User: The target is an MBL fold metallo-hydrolase from Solirubrobacterales, or possibly one domain of it: MQTIADGVILLPLAPRFGLNAYLIDDTVLVDTGMPFHHGRIRRLLEGRRLDRIVLTHAHIDHAGTVAHTSADHGAEVLCGAADLADLAAGVSPPIRLGQPLNPVQRAIVRYRPIRAVELKDGAEVGGGFVAVATRGHTPGHMSLWRESDRVLIAGDALFGVSTRLRTGVFPPPKVDQPDPESCRRSIQRLAELRPEIIAFGHGPPLVLDAAHQLSALNAALR

The starting binder is a nanobody: QVQLVESGGGLVQPGGSLRLSCAASGITYDVILTGWYRQAPGKQRELVARSIFGIRLEYADSVKGRFTISRDNDKSTVYLQMNSLKPEDTAVYYCNILEVDYIPMKITESWGQGTQVTVSS

Structure prediction before any mutation:
Amino acid sequence: MQTIADGVILLPLAPRFGLNAYLIDDTVLVDTGMPFHHGRIRRLLEGRRLDRIVLTHAHIDHAGTVAHTSADHGAEVLCGAADLADLAAGVSPPIRLGQPLNPVQRAIVRYRPIRAVELKDGAEVGGGFVAVATRGHTPGHMSLWRESDRVLIAGDALFGVSTRLRTGVFPPPKVDQPDPESCRRSIQRLAELRPEIIAFGHGPPLVLDAAHQLSALNAALR
Amino acid sequence: QVQLVESGGGLVQPGGSLRLSCAASGITYDVILTGWYRQAPGKQRELVARSIFGIRLEYADSVKGRFTISRDNDKSTVYLQMNSLKPEDTAVYYCNILEVDYIPMKITESWGQGTQVTVSS
């Protein structure tokens, strides 16, 4: 566990920041890992009572324990509107653009379903954070923004590590962009916020020159 | 590199039992699926049993109630307990696993070399 900003704790779920969740003010969990992370999440949250779970998106590596973790705490679950149907079905949104799933892939994209409440663009979620619509990686993808200290919890709208294990700020890998134009627009929207800290679903938090690095990425994508 | 080594096959009479083992080494990432498949001569490889996320167990209709998949996480070993064996269970049995890496999301499938199970009177 690592404090990355006031009231914001990074919960590492895989080695080398391969998969992250976040805790805001000890009461709001952002993302829930893979289905097999339920025990790890319970241990990381020991002594805490969640009010709310905010999903950045409905992919299985972020929503995997949402039903079980919500039940453990009696916590309300929020997610962007366009991902709600996938959560209710317990099926990961498409991971790759236009690629059909074989029977094994269909088996590993399912998780325990849950009915969630719509998280709207601009909604407050706790700890001074508001939701920012950043669709593209999934249709309902949401990032979280706190203006007072300029902290961005990007989810998978941005990656903090490349496939060559370089740290920094990157777009989602091309295979994870079913809607590349929306991904690009979402990155532009996030760059305009000029964050001082960027926290990712994948990769270590970016705390040095974050606004400059994100601006450079945005310029390179035009 | 993941290596899977099956053992526990052999010759058994109808109604008998066997326990197959699959010893895994070289696992680097999270294992999300473990499974057993079989292939009889002249037939396509078919699913026998699989464990998804260690939570959901799936079996072929022909083996339900007779076969049980299990795993020893401490020893990286996957098992298939086969009871009430029938001649139609005669096949080469293969273990497989799927690992996930998150950057980017990548599923890697690994297979063993197989172990022969022969059920004959």
């Amino acid at each position: 566990m690592q404090t990355i900003a006031d009231g914001v704790i990074l919960l590492p779920l895989a080695p080398r920041f391969g998969l992250n969740a976040y805790l805001i003010d000890d009461t709001v969990l952002v993302d829930t890992g893979m289905p097999f992370h339920h025990g790890r999440i319970r241990r990381l949250l020991e002594g805490r009572r969640l009010d709310r779970i905010v999903l950045t998106h409905a992919h299985i590596d972020h929503a995997g324990t949402v039903a079980h973790t919500s039940a453990d705490h009696g916590a309300e679950v929020l997610c962007g509107a366009a991902d709600l149907a996938d959560l209710a079905a317990g099926v990961s949104p498409p991971i790759r653009l236009g690629q059909p799933l074989n029977p094994v892939q269909r088996a590993i994209v399912r998780y325990r379903p849950i009915r969630a409440v719509e998280l709207k663009d601009g909604a407050e979620v706790g700890g001074g954070f508001v939701a920012v619509a950043t669709r593209g990686h999934t249709p309902g993808h949401m990032s979280l923004w706190r203006e007072s200290d300029r902290v961005l919890i990007a989810g998978d709208a941005l990656f903090g590590v490349s496939t060559r294990l370089r740290t920094g700020v990157f777009p989602p890998p091309k295979v994870d962009q079913p809607d590349p134009e929306s991904c690009r627009r979402s990155i532009q929207r996030l760059a305009e916020l000029r964050p001082e800290i960027i926290a990712f679903g994948h990769g270590p938090p970016l705390v040095l020159d974050a606004a400059h690095q994100l601006s450079a990425l945005n310029a390179a994508l035009r | 590199q993941v290596q899977l080594v099956e053992s526990g096959g052999g010759l058994v009479q109808p109604g008998g039992s066997l326990r197959l083992s699959c010893a895994a080494s070289g696992i680097t990432y999270d294992v999300i699926l473990t499974g057993w498949y079989r292939q009889a001569p002249g037939k396509q490889r078919e699913l026998v049993a699989r464990s998804i996320f260690g939570i959901r167990l799936e079996y072929a209709d022909s083996v339900k109630g007779r076969f049980t998949i299990s795993r020893d996480n401490d020893k990286s070993t996957v098992y298939l307990q086969m009871n009430s064996l029938k001649p139609e269970d005669t096949a080469v049995y293969y273990c497989n696993i799927l690992e996930v890496d998150y950057i980017p999301m990548k599923i890697t499938e690994s297979w063993g070399q197989g172990t022969q199970v022969t059920v004959s009177s």

Where do they meet?

Model: All structures and effects here are computed, and none has been confirmed by experiment. Numbering runs sequentially along each chain, with no antibody scheme.

The site is largely nonpolar. The binder's CDR1 and CDR2 lie against helical target residues, including Pro35, Phe36, Ala107 and Ile108. Its CDR3 reaches into target loops around Leu19, Met34, Asp61, Val161 and His202.

User: What happens in the mutant with Tyr102Trp and Met105Ser?

Model: It is predicted to bind far worse, so the starting sequence remains the working design. The binder's Tyr102 rests against the target's Ala14, Gly18, Leu19, Met34 and Asp61, while Met105 only grazes the surface. The mutant has no reliable pose, leaving it unclear whether the larger ring or the shorter, polar serine is responsible.

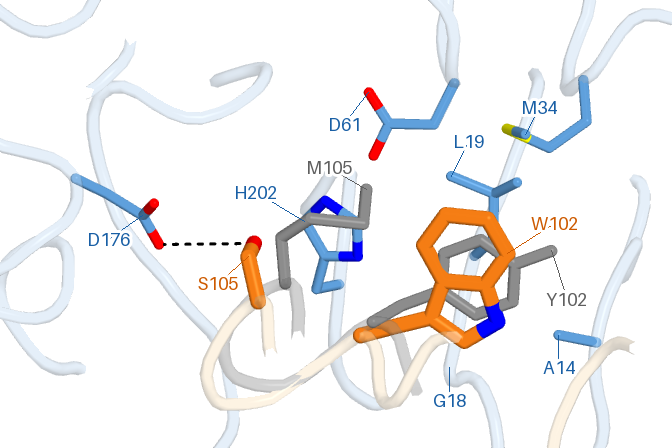
Tyr102Trp and Met105Ser near target Leu19, Met34, Asp61 and Asp176, with old side chains gray, new ones orange and target residues blue. Each close-up shows one of several predicted models, with close polar atoms joined by dashes; a bond that most other predictions lack is treated as absent in the text.

User: And Arg50Phe with Arg56Val, both in CDR2?

Model: Predicted affinity is much lower, and neither is kept. The binder's Phe50 settles against the target's Pro103, which Arg50 only brushed. But binder Arg56 donated a hydrogen bond to the backbone of target Ala107, and valine makes no lasting contact. Losing that bond, or two positive charges, may outweigh the new packing.

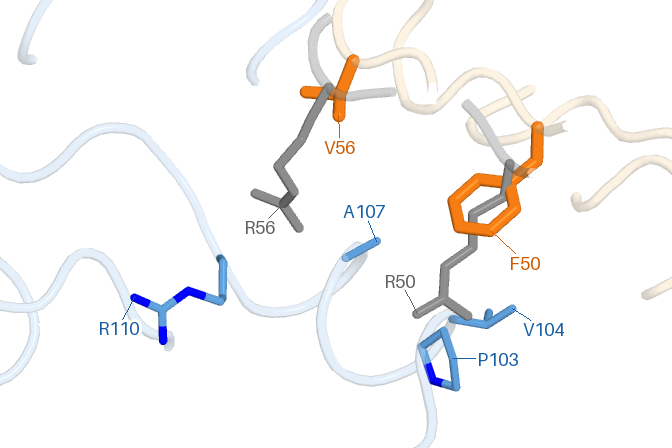
Arg50Phe and Arg56Val beside target Pro103, Val104, Ala107 and Arg110.

User: What about Ile55Asp with Tyr102Trp?

Model: The pair is computed to be unfavorable and is dropped. The binder's Ile55 lay on target Pro35, and aspartate gives up that nonpolar contact. Trp102 touches the same target residues as the tyrosine, so the larger ring can be accommodated here, though it reaches no new partner.

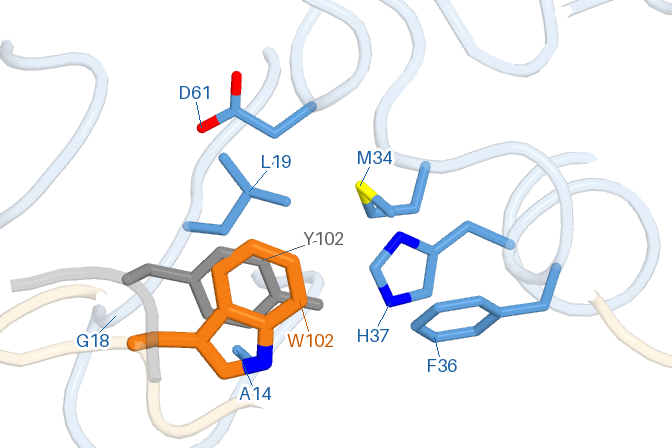
Tyr102Trp among target Ala14, Gly18, Leu19, Met34 and Asp61.

User: How do Ile55Phe and Ile103Val fare?

Model: This mutant is predicted to bind better and becomes the working design. The binder's Phe55 keeps the contact with target Pro35, and aromatic rings generally stack well on proline. Binder Val103 still touches target Val161 and His202 but exchanges Gly18 for Phe159, perhaps a snugger fit for the smaller side chain. Either edit could supply the gain.

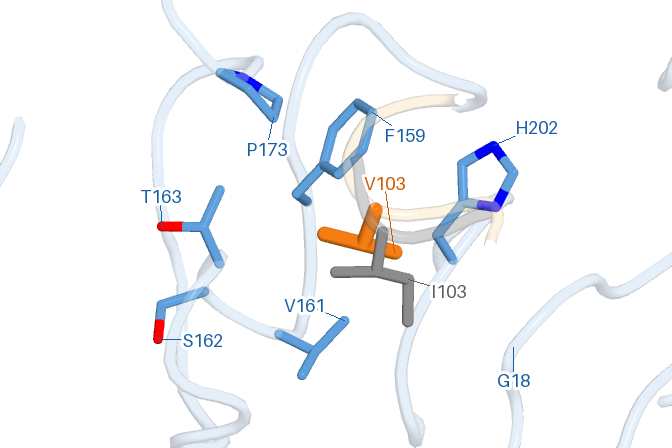
Ile103Val with target Gly18, Phe159, Val161 and His202.

User: Next is Phe53Trp with Val103Gly.

Model: That is predicted to be highly deleterious, with no dependable pose, and is discarded. The binder's Phe53 sat among target Met34, Pro35, Phe36, Ile60 and Ile108, where tryptophan may be too bulky. Glycine also removes the side chain that met target Phe159, Val161 and His202, and could loosen CDR3.

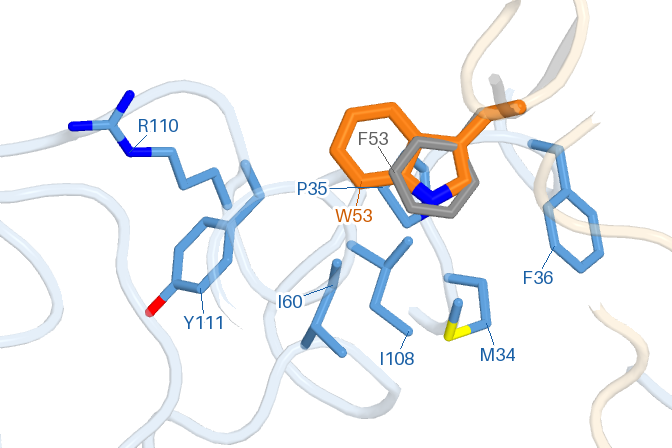
Phe53Trp near target Met34, Pro35, Phe36, Ile60 and Ile108.

User: What do Thr28Asp, Tyr29Thr, Leu33Val and Phe53Ala do together?

Model: Predicted affinity is higher, and all four enter the working design. The binder's Thr28 hardly reached target Arg16, whereas Asp28 lies against it, forming a salt bridge and a backbone hydrogen bond. Binder Asp30 also gains a hydrogen bond to target His37, while positions 29 and 33 stay marginal.

There are losses too. Binder Ala53 retains only target Phe36, binder Phe55 leaves target Pro35, and binder Arg56 loses a backbone hydrogen bond, by now made to target Arg110. The new polar contacts plausibly compensate, but no single edit can be credited.

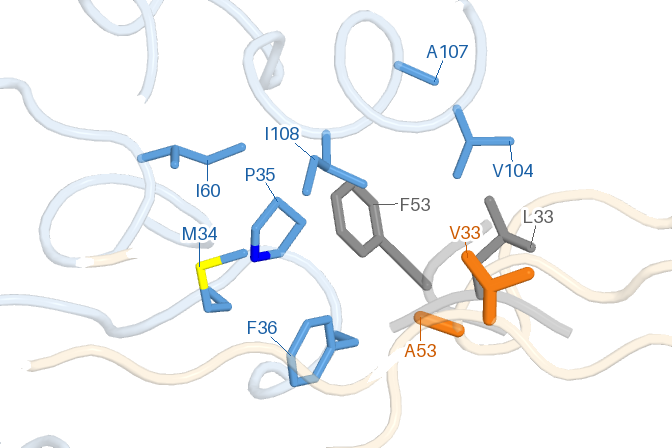
Phe53Ala and Leu33Val near target Pro35, Phe36, Val104 and Ile108.

User: And Tyr102Ser with Ile107Leu?

Model: These are predicted to be severely damaging, so the working design stands. Serine cannot span the space the binder's Tyr102 filled, from target Ala14 to His202. Binder Ile107 touched target Gln105 and Ile108, and leucine is a conservative replacement. That makes the missing ring the likelier cause, though no trustworthy pose is available to show it.

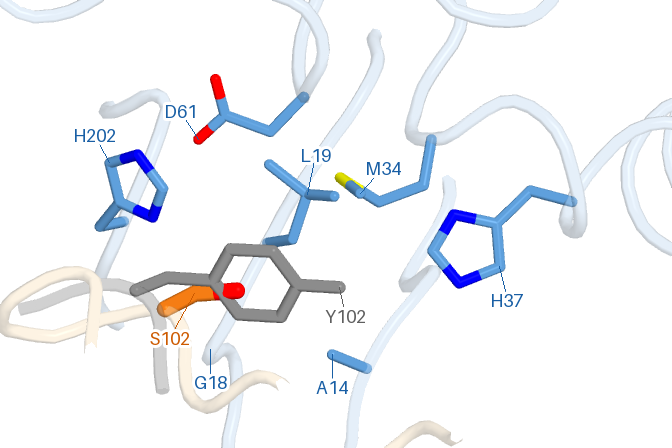
Tyr102Ser among target Ala14, Leu19, Met34, Asp61 and His202.

User: What about Ile32Leu and Arg56Thr?

Model: The combination is predicted to be beneficial, and both carry forward. The binder's Ile32 had come to touch only target Phe36, while Leu32 reaches Ile108 too, suggesting that its branching suits this nonpolar patch. Binder Phe55 returns to target Pro35 and adds Phe36, although binder Tyr102 slips off target Gly18.

Neither Arg56 nor Thr56 holds a stable contact here. The arginine may have become dispensable once its hydrogen bond was gone.

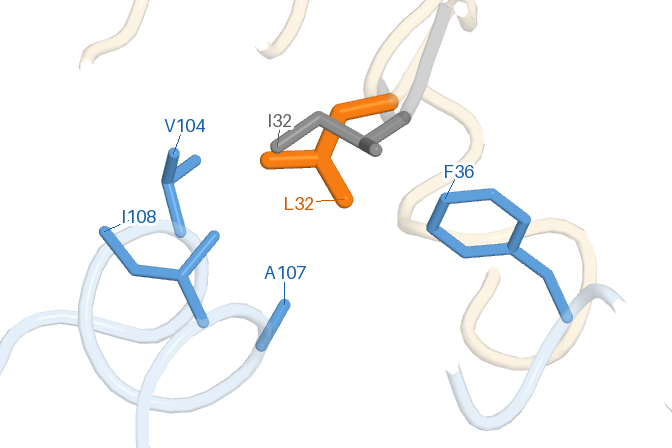
Ile32Leu beside target Phe36, Val104, Ala107 and Ile108.

User: How does the mutant with Leu32Phe, Arg50Lys, Leu98Val and Tyr102Ile do?

Model: It is predicted to bind much worse, lacks a credible pose and is set aside. In the binder, Leu32 touched target Phe36 and Ile108, Leu98 touched target Val104, and Arg50 was peripheral. Phenylalanine may crowd the first patch and valine fall short of the second, while isoleucine lacks Tyr102's flat ring. These effects cannot be separated.

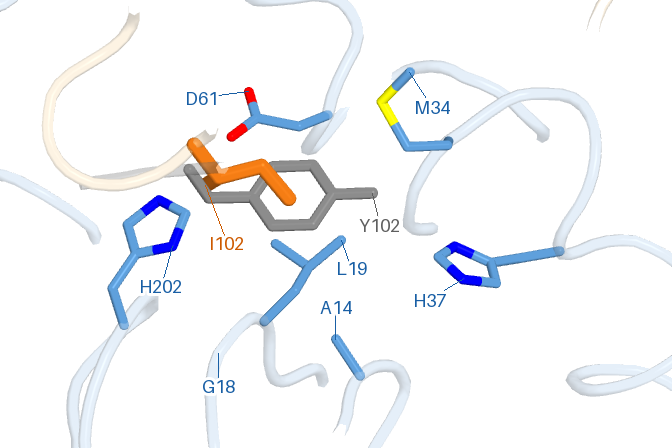
Tyr102Ile with target Ala14, Leu19, Met34, Asp61 and His202.

User: And Val33Ala, Ile52Phe, Val103His and Met105Asn?

Model: Together they are computed to be strongly unfavorable and are not adopted. No convincing pose emerges, and all four alter nonpolar packing. The binder's Val33 and Ile52 met target Val104, its Val103 lay by target Phe159, and its Met105 had settled on target Ile60, Asp61 and Ile108. Polar histidine and asparagine may suit those last two places poorly.

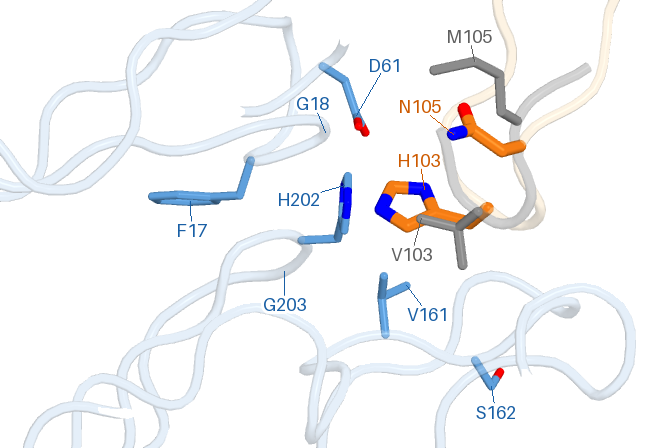
Val103His and Met105Asn near target Asp61, Val161 and His202.

User: What follows from Glu58Gln with Tyr102Arg?

Model: Predicted affinity is far lower, and the working design is unchanged. The binder's Glu58 touched target Pro103, and glutamine keeps its size without the charge. Arginine at binder position 102 could in principle pair with target Asp61, but would put a charge beside target Leu19 and Met34. The pose is too uncertain to support any such salt bridge.

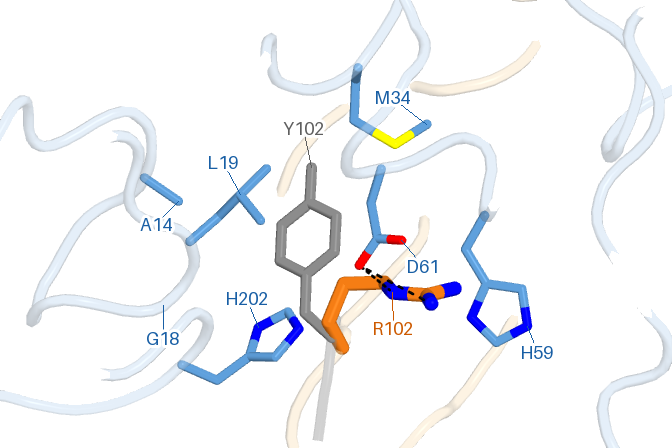
Tyr102Arg near target Leu19, Met34, His59, Asp61 and His202.

User: Then Asp28Pro with Tyr102Gln?

Model: This mutant is predicted to be very damaging and is rejected, with no reliable placement on the target. Proline cannot make the salt bridge from binder Asp28 to target Arg16, and it restricts the backbone. Glutamine replaces the binder's Tyr102 ring with a flexible polar chain, which probably packs less well.

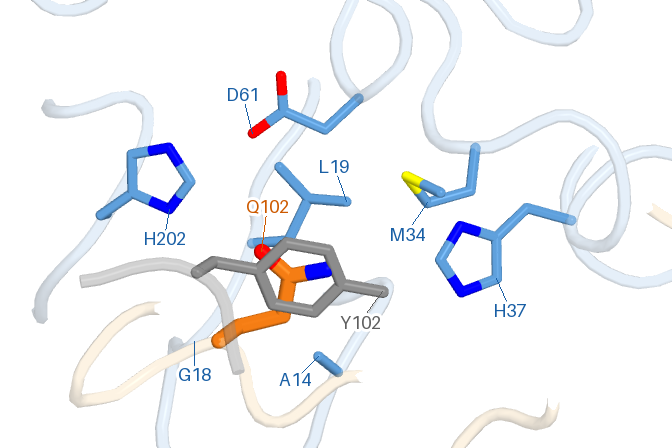
Tyr102Gln among target Ala14, Leu19, Met34, Asp61 and His202.

User: What about Leu32Trp, Val100Trp, Tyr102Ser and Met105Gln?

Model: The set is predicted to be strongly deleterious, and none is retained. The binder's Leu32 lay on target Phe36 and Ile108, which its Val100 skimmed, so two tryptophans might compete for room. The other edits remove the Tyr102 ring and make position 105 polar. Without a settled pose, these explanations remain inferences.

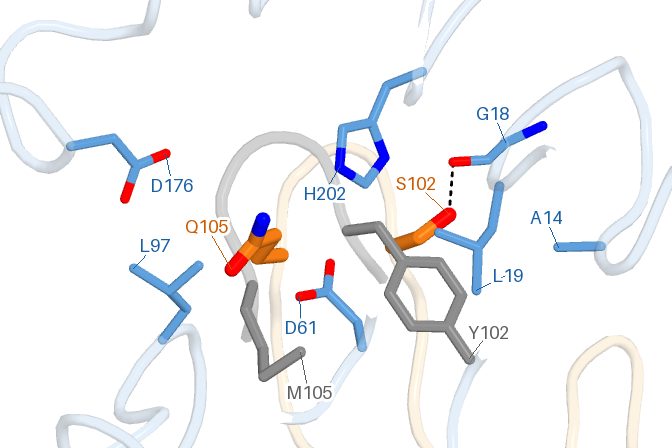
Tyr102Ser and Met105Gln near target Leu19, Asp61, Asp176 and His202.

User: How about Thr29Tyr with Met105Pro?

Model: It is predicted to bind far worse and is not taken up. Binder position 29 makes only glancing contacts as either residue. Binder Pro105 touches target Asp176 but abandons the methionine's contacts with Ile60, Asp61 and Ile108. Next door, binder Pro104 shifts from target Val175 to Thr163. Lost methionine packing and a repositioned CDR3 seem the likeliest explanation.

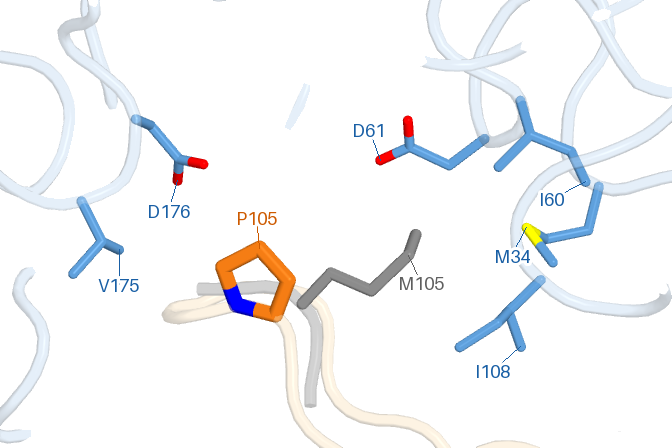
Met105Pro with target Ile60, Asp61, Ile108, Val175 and Asp176.

User: And Tyr102Ile with Val103Asp?

Model: Predicted affinity is again much lower, so the working design stays. The mutant cannot be placed with confidence. It loses the binder's Tyr102 ring and puts a charge where Val103 met target Phe159, Val161 and His202. Burying aspartate among nonpolar groups is usually costly.

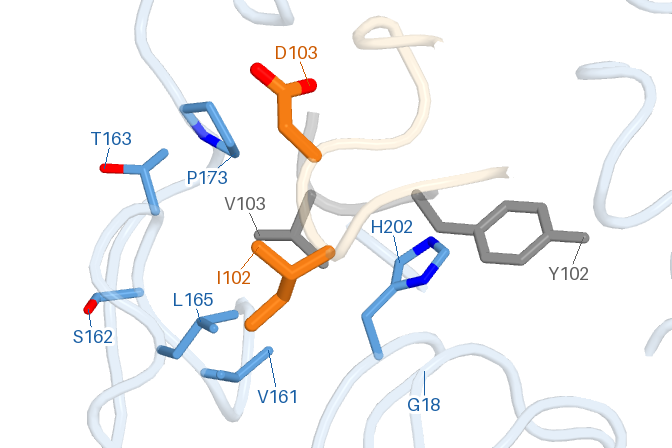
Tyr102Ile and Val103Asp, overlaid on the working design's pose, near target Gly18, Val161 and His202.

User: What do Ala53Ile and Tyr102Met do?

Model: They are computed to be highly unfavorable, give no dependable pose and are left out. The binder's Ala53 only brushed target Phe36 and Ala107, and isoleucine may no longer fit there. Methionine is nonpolar but lacks Tyr102's rigid ring and hydroxyl, so hydrophobicity alone may not suffice beside target Leu19 and Met34.

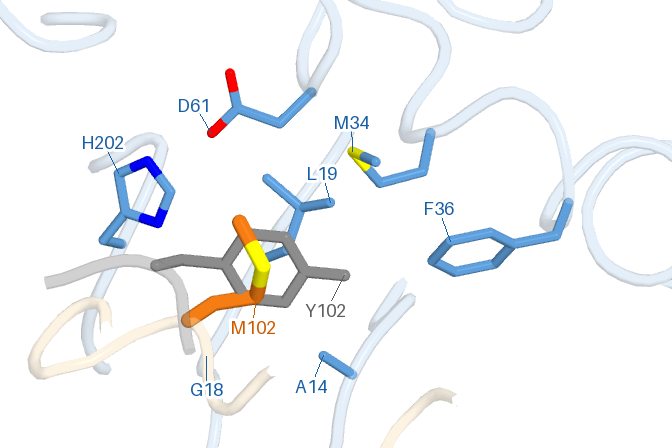
Tyr102Met among target Ala14, Leu19, Met34, Asp61 and His202.

User: Which design comes out best overall?

Model: The one carrying Thr28Asp, Tyr29Thr, Ile32Leu, Leu33Val, Phe53Ala, Ile55Phe, Arg56Thr and Ile103Val. It is predicted to bind far better than the start, with a confidently modelled interface.

Its sequence is: QVQLVESGGGLVQPGGSLRLSCAASGIDTDVLVTGWYRQAPGKQRELVARSIAGFTLEYADSVKGRFTISRDNDKSTVYLQMNSLKPEDTAVYYCNILEVDYVPMKITESWGQGTQVTVSS

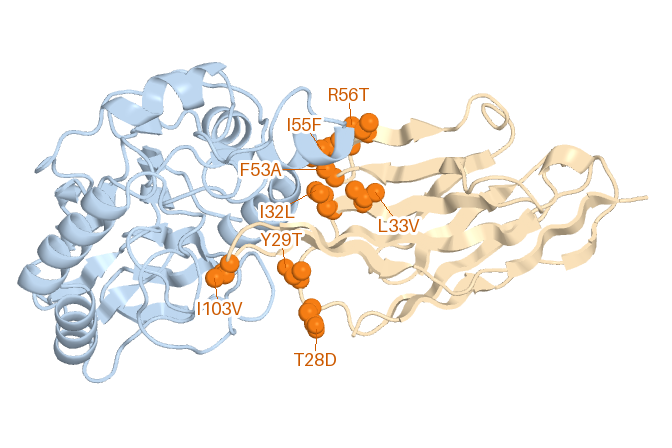
The final complex, with the target pale blue, the binder pale orange and side chains that differ from the start as orange spheres.

User: So what does this target want from a binder?

Model: The predictions favor a closely fitted, nonpolar CDR3. That means tyrosine at binder position 102 against target Leu19, Met34, Asp61 and His202, a compact valine at 103 by target Phe159 and Val161, proline at 104 on target Pro173 and Val175, and methionine at 105 on target Ile60 and Ile108.

On the helices, they favor binder Leu32 and Phe55 around target Phe36, and aliphatic side chains at binder positions 33, 52 and 98 against target Val104. Position 53 can be small. Binder Asp28 and Asp30 add polar anchors to target Arg16 and His37.

They disfavor replacing binder Tyr102 or Met105, putting glycine or polar residues at 103, placing aspartate at 55, and adding bulk at 32. Every mutant combines several edits, so these preferences are inferred from patterns, with the firmest being the repeated predicted losses when Tyr102 is replaced.